The target is a putative Rrf2 family DNA binding protein from Desulfovibrionaceae.

Target sequence: MRLTRAGEYAIRCVLYLAMHQDRTLIGRKEIAEAMDIPAQFLGKVAQQLAKAGVISIRQGSLGGYELARRPQDITLLAVIEAIDGEIFLNDCIQRPGSCDRQAICSVHNVWDTARRQLRDTLGSTTLAELAALEKCACRGQSCEGPRASNG

Starting minibinder: NFSAEDLEMFDYMYDKIDQNPELRAKADDFFKDLFDDIYAPGVSPGERARRRARHMRKFERMAQ

This is the structural model for those sequences.
Amino acid sequence: MRLTRAGEYAIRCVLYLAMHQDRTLIGRKEIAEAMDIPAQFLGKVAQQLAKAGVISIRQGSLGGYELARRPQDITLLAVIEAIDGEIFLNDCIQRPGSCDRQAICSVHNVWDTARRQLRDTLGSTTLAELAALEKCACRGQSCEGPRASNG
Amino acid sequence: NFSAEDLEMFDYMYDKIDQNPELRAKADDFFKDLFDDIYAPGVSPGERARRRARHMRKFERMAQ
């Protein structure tokens, strides 16, 4: 599975808000410039994030974006699925009964297991953890992430 | 409200923009027009598909 551009930009947006929780309502232009997100695309991505309850949007000249929940309560999974929808990995999981072999298919169970493991990984990663790692990396320190590698 | 077709189009277009700085300079105006058009109120899935195709042709002319 490959993360879409919309999903990537959604993660960047929410991460920026998580890194700057000392502020309320951060403007679209600021986020777009800081996180290298096309501003018009960010506007549409933010609408989807708000619909999913990840961020709140205030309209008007004094408006902006803010997190709708605490960063420790926002999972990477929630952000990705707000844009790309629920992760299924294969049609036989997304549409039960789409395959005549489902009752006896050994590959079906492997797909379902892989989907659950992926969701568990993304669902155990919070924006608070990612924001802390990003802040640590910006200070030039070696930081321990969800993986043991840089990145 | 992003359809799979929308997401595929966005991936294609932004991949091209990343490879072409001159195209990047035009991207904001292009995408403003595209989003205003395909997400206009009352646009059916079939009409959205036609509008996506029109904007794709415009994008490809702009990108040559």

Every structure and binding outcome described here is a computational prediction, not a measurement.

Q: Does swapping D28G into the starting design make a stronger or weaker binder?

A: Neither; it is predicted to be about on par. D28, in the binder's second helix, only brushes target A39 and Q40. Glycine still grazes Q40, while binder K32 loses its contact there at no apparent cost. The starting design remains the template, the best so far and the base for the next step.

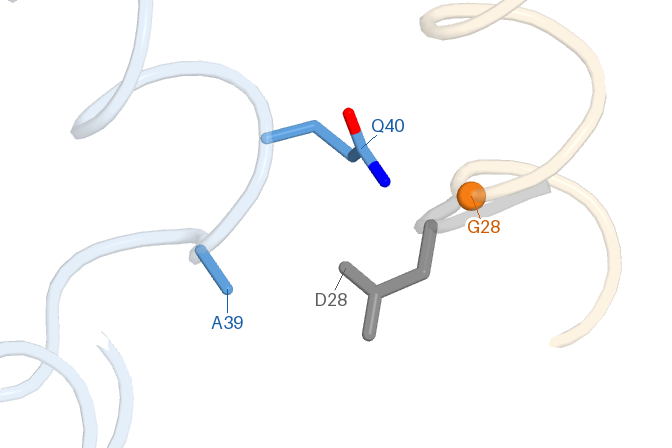
D28G beside target A39 and Q40, with the old side chain in gray, the new in orange and target residues in blue. In every panel, a dashed line is a polar contact in that particular model; the text follows the consensus of the predictions, so the two can differ.

Q: Does K32T favor binding or disfavor it?

A: Neither, the prediction suggests. Lysine on the second helix rests against target Q40, and threonine forms a hydrogen bond to it instead. The trade looks even, so the template keeps K32.

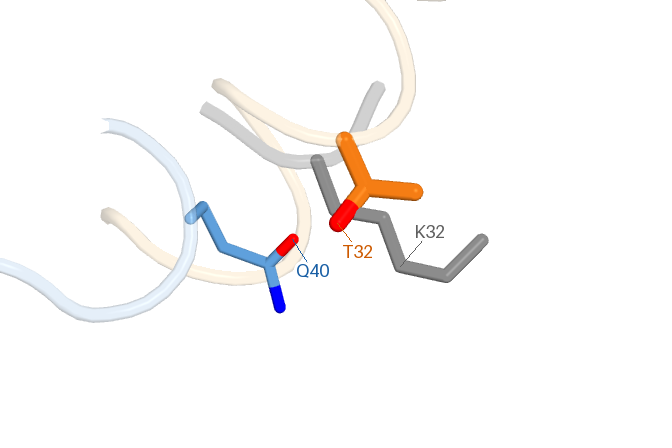
K32T next to target Q40.

Q: I only have budget for variants that improve binding. Does Y39R qualify?

A: It doesn't; predicted binding falls sharply. Y39, on the second helix, lies against target K44. Arginine removes the aromatic ring and may bring two positive charges together, which could explain why the variant has no reliable docked position. Y39 stays.

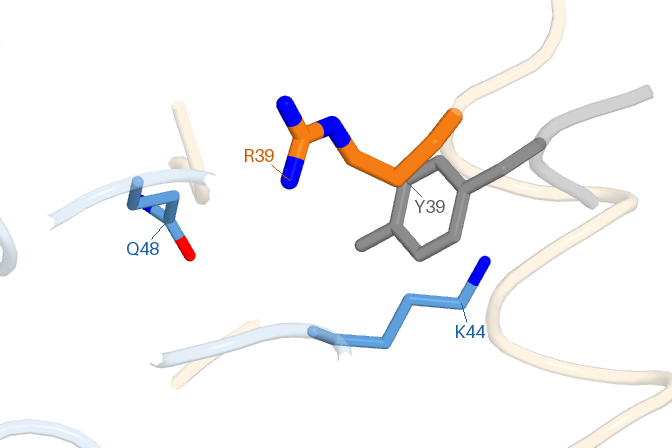
Y39R with target K44 and Q48.

Q: Is the D18K variant a stronger or weaker binder than the template?

A: Much weaker, by prediction. D18, in the binder's first helix, forms a salt bridge with target R5. Reversing the charge probably turns attraction into repulsion, and the binder can no longer be placed with confidence.

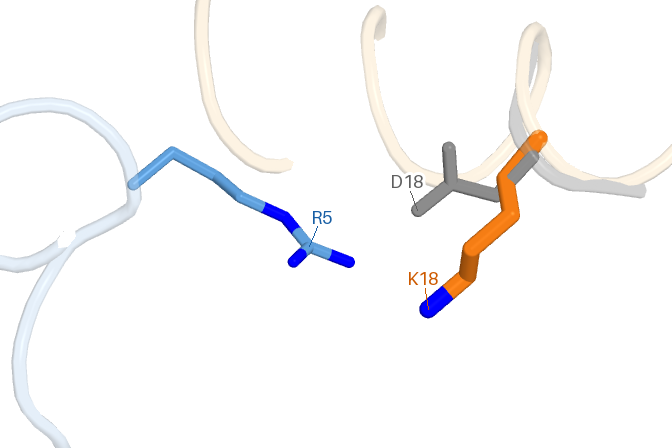
D18K beside target R5.

Q: Does L7I favor binding or disfavor it?

A: It strongly disfavors it in the model. L7, on the first helix, sits against target T4, whereas the variant gives no trustworthy complex. Isoleucine is similarly hydrophobic but branches closer to the backbone, so shape or helix stability may be the issue.

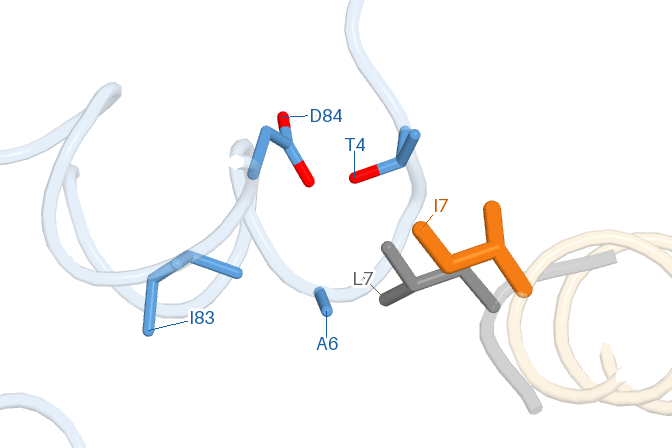
L7I among target T4, A6, I83 and D84.

Q: On a budget reserved for better binders, does K32S qualify?

A: It doesn't; computed binding is flat. Serine touches target Q40 as lysine does, and binder D15 gains a salt bridge to target R2 without a net benefit. Position 32 seems tolerant of different polar side chains, and the template is unchanged.

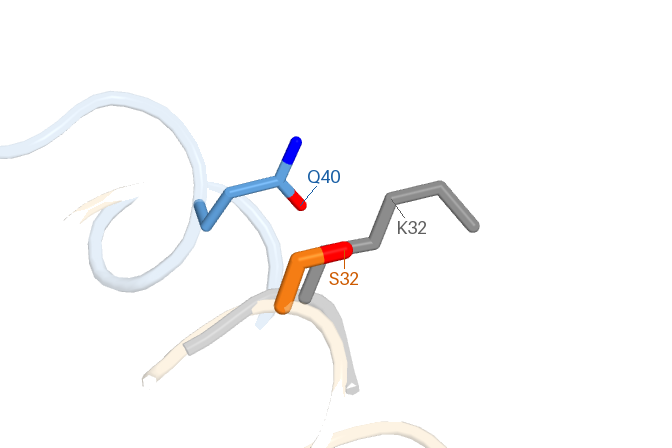
K32S next to target Q40.

Q: Is D18S stronger or weaker than the template?

A: It is predicted to be weaker. Serine lacks the charge for a salt bridge to target R5, and the binding arrangement becomes uncertain. Removing the charge costs less than reversing it, which fits an electrostatic role for D18.

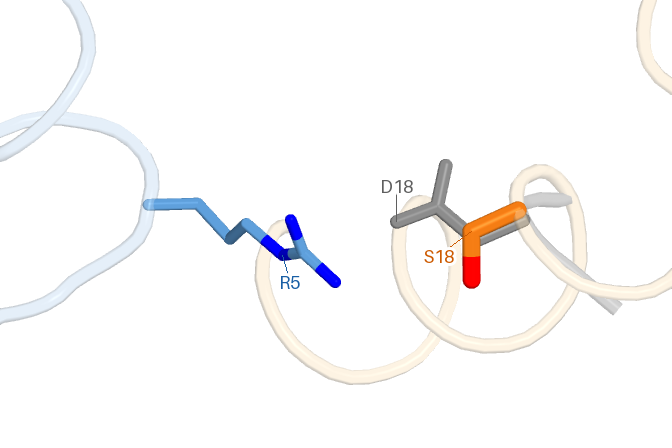
D18S beside target R5.

Q: Do D11E and Y14G together favor binding or disfavor it?

A: They disfavor it, as modelled. In the template's first helix, D11 touches target T4 and hydrogen bonds to the backbone of R5, while Y14 contacts target R5, P38 and F41. The variant finds no dependable fit. The longer acid, the missing ring or both could be responsible, and neither swap is kept.

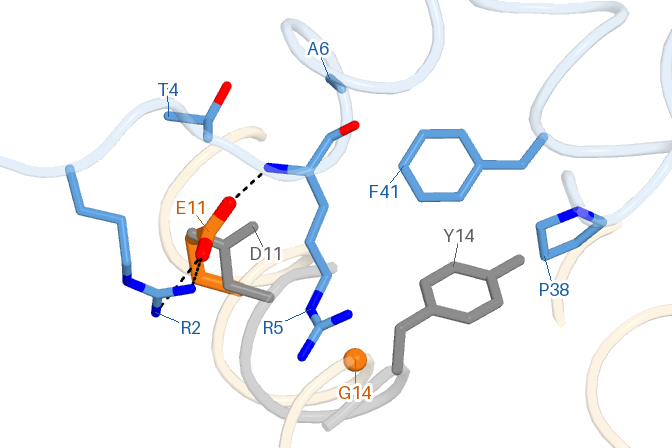
D11E and Y14G with target R2, T4, R5, A6, P38 and F41.

Q: I can only pay for improvements. Does D29P qualify?

A: It qualifies; predicted binding goes up. Neither residue at this second-helix position makes lasting contact with the target, but binder D15 picks up a salt bridge to target R2. That bridge also appears with K32S, without a gain, so the contacts don't fully explain the result. Proline may act by reshaping the backbone. D29P joins the template.

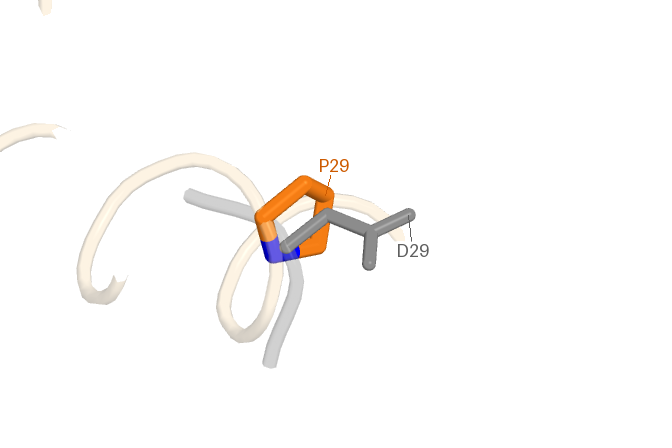
D29P, with no target residue near enough to show.

Q: Is the variant with N1W and F10I a stronger or weaker binder?

A: Far weaker, the model says. N1, at the binder's tip, skims target Q48 and K51, and F10 in the first helix presses against target F41. With both swapped, the binder's placement is unreliable. Losing the aromatic pairing is a plausible cause, but the bulky tryptophan could also contribute.

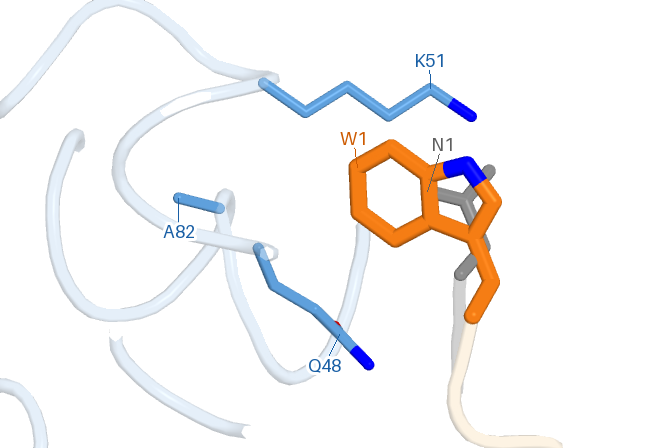
N1W near target Q48, K51 and A82.

Q: Does D11H favor binding or disfavor it?

A: It heavily disfavors predicted binding, and no convincing complex emerges. Aspartate tucks against target T4 and hydrogen bonds to the backbone of R5. Histidine is larger and lacks the negative charge, so it probably suits this arginine-flanked spot poorly. D11 stays.

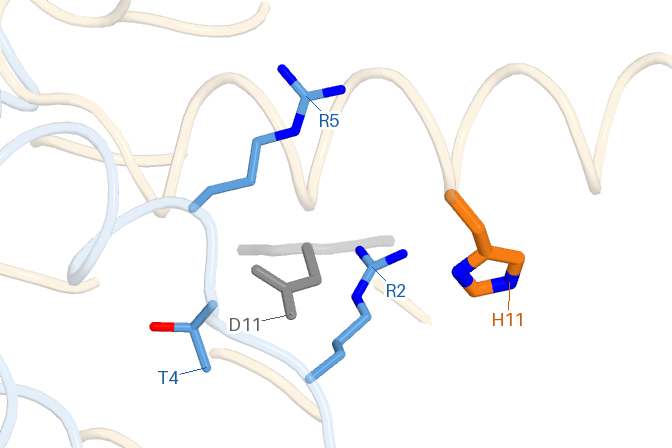
D11H laid onto the earlier design's pose, with target R2, T4 and R5.

Q: If only gains make the budget, does M13I qualify?

A: It doesn't; modelled binding goes down, so the swap is dropped. Neither side chain at this first-helix position steadily touches the target. Elsewhere, binder R24 gains a salt bridge to target D36 and binder F35 loses contact with target Q40, but the cause of the decline is unclear.

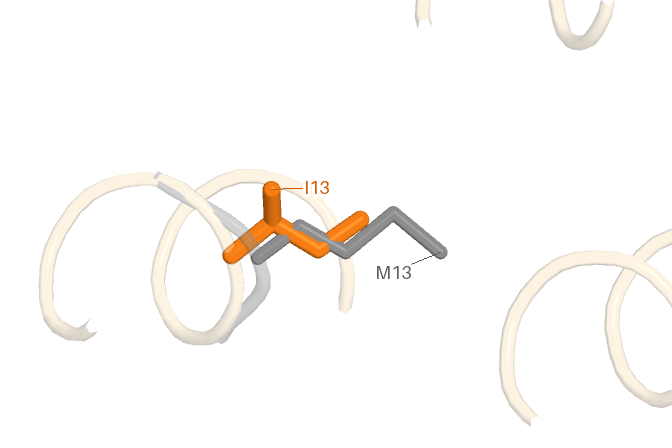
M13I, with no target residue close enough to draw.

Q: Is Y14V a stronger or weaker binder than the template?

A: Much stronger, by prediction. Valine keeps tyrosine's contacts with target R5 and F41, and trades P38 for Y9. On the second helix, binder R24 forms a salt bridge with target D36, while binder D28 settles against target A39 and hydrogen bonds to its backbone. A smaller hydrophobic side chain may let both helices seat better. The template now carries D29P and Y14V.

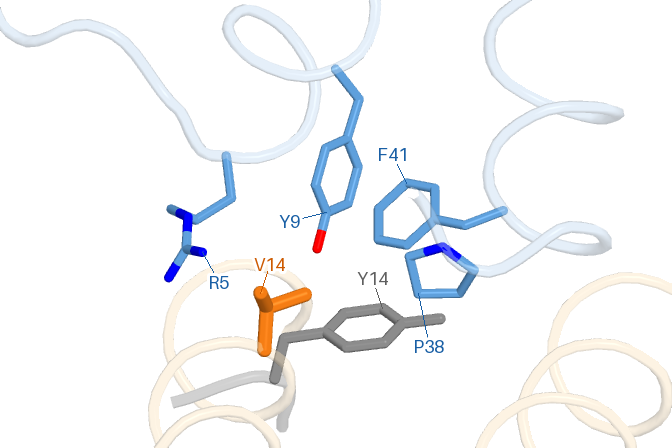
Y14V among target R5, Y9, P38 and F41.

Q: On this new template, does M13I favor binding or disfavor it?

A: Neither, it seems from the prediction. Position 13 again has no persistent target contact with either side chain. The earlier penalty is gone with V14 next door, showing that a swap's effect can depend on its background. The template is unchanged.

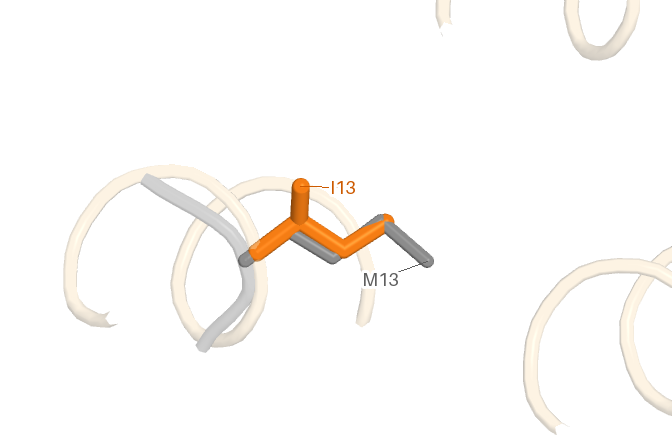
M13I in close-up, with no target residue in drawing range.

Q: Does N1Q earn a place in a budget for improvements only?

A: It doesn't; expected binding is flat. Asparagine lightly touches target Q48 and K51, and the variant makes a backbone hydrogen bond to Q48. The starting design makes that bond too, so it doesn't require glutamine. N1 stays.

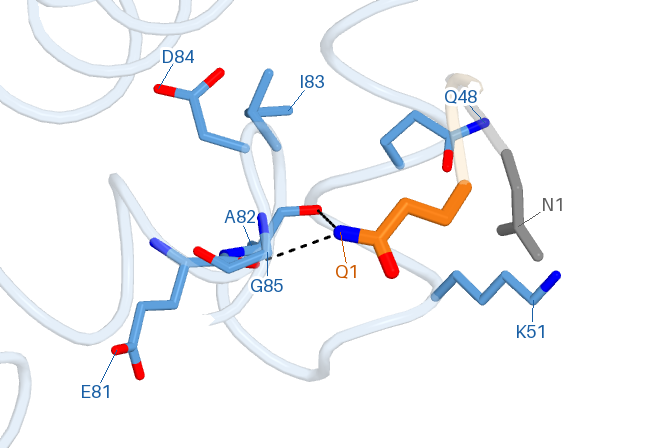
N1Q with target Q48, K51 and the stretch from E81 to G85.

Q: Do M13I and V14L together make a stronger or weaker binder?

A: Stronger, as computed. Leucine retains valine's contacts with target R5, Y9 and F41 and also reaches P38, though binder F2 loses touch with target A6. Since M13I alone is neutral on this template, leucine's fuller coverage of the patch is the likelier source of the gain, although the two may cooperate. Both enter the template.

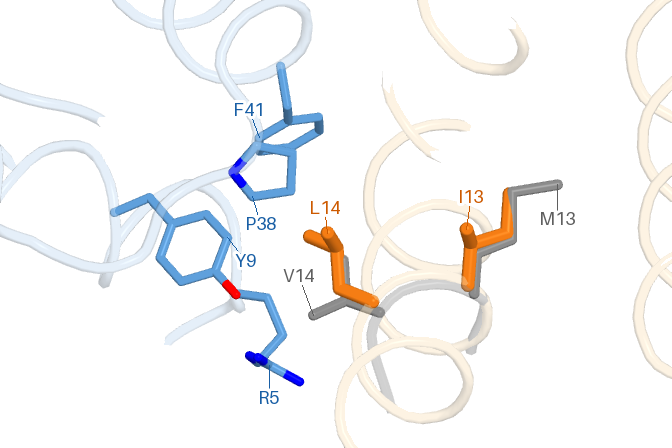
V14L and M13I with target R5, Y9, P38 and F41.

Q: Does pairing D11E with F35Y favor binding or disfavor it?

A: It is predicted to disfavor it greatly, leaving no credible docked structure. Binder D11 nestles against target T4 and R5 and hydrogen bonds to the R5 backbone, while F35 on the second helix lies against target F41 and K44. Glutamate may overshoot that bond, or tyrosine's hydroxyl may fit poorly; this step can't separate them. Neither is kept.

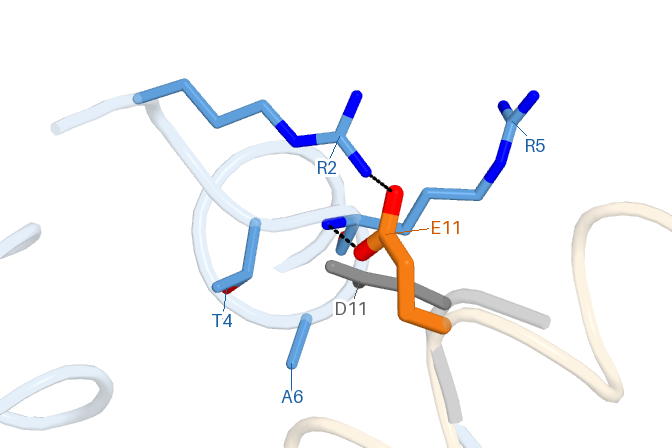
D11E beside target R2, T4, R5 and A6.

The best design overall carries M13I, Y14L and D29P, and is predicted to bind far better than the start, with a confidently modelled interface.

Final sequence: NFSAEDLEMFDYILDKIDQNPELRAKADPFFKDLFDDIYAPGVSPGERARRRARHMRKFERMAQ

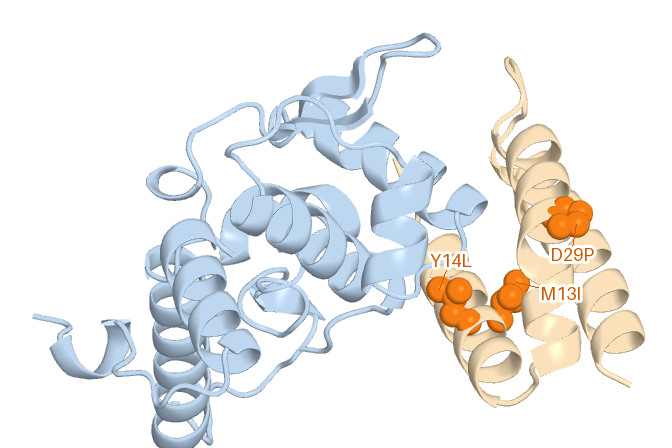
The final complex, with the target in pale blue, the binder in pale orange and side chains that differ from the start as orange spheres.

For this target, the predictions favor acidic residues around its R5 and hydrophobic ones around its F41. Binder D11 holds the R5 backbone, and D15 and D18 pair with its charge. Binder F10, L14, F31 and F35 surround target F41, with position 14 doing best as a medium-sized aliphatic residue. Leucine at binder position 7 suits target T4, and tyrosine at 39 suits target K44.

Binder F2 adds contacts with target K44, Q48 and I83, while binder R24 and D28 engage the target stretch from D36 to Q40. Position 32 accepts lysine, threonine or serine, and proline at 29 helps without steadily touching the target.

The predictions argue against removing or reversing the charge at binder position 18, and against histidine at 11, isoleucine at 7 or arginine at 39. D11E, Y14G, N1W, F10I and F35Y also call for caution, though each appears only in a losing pair.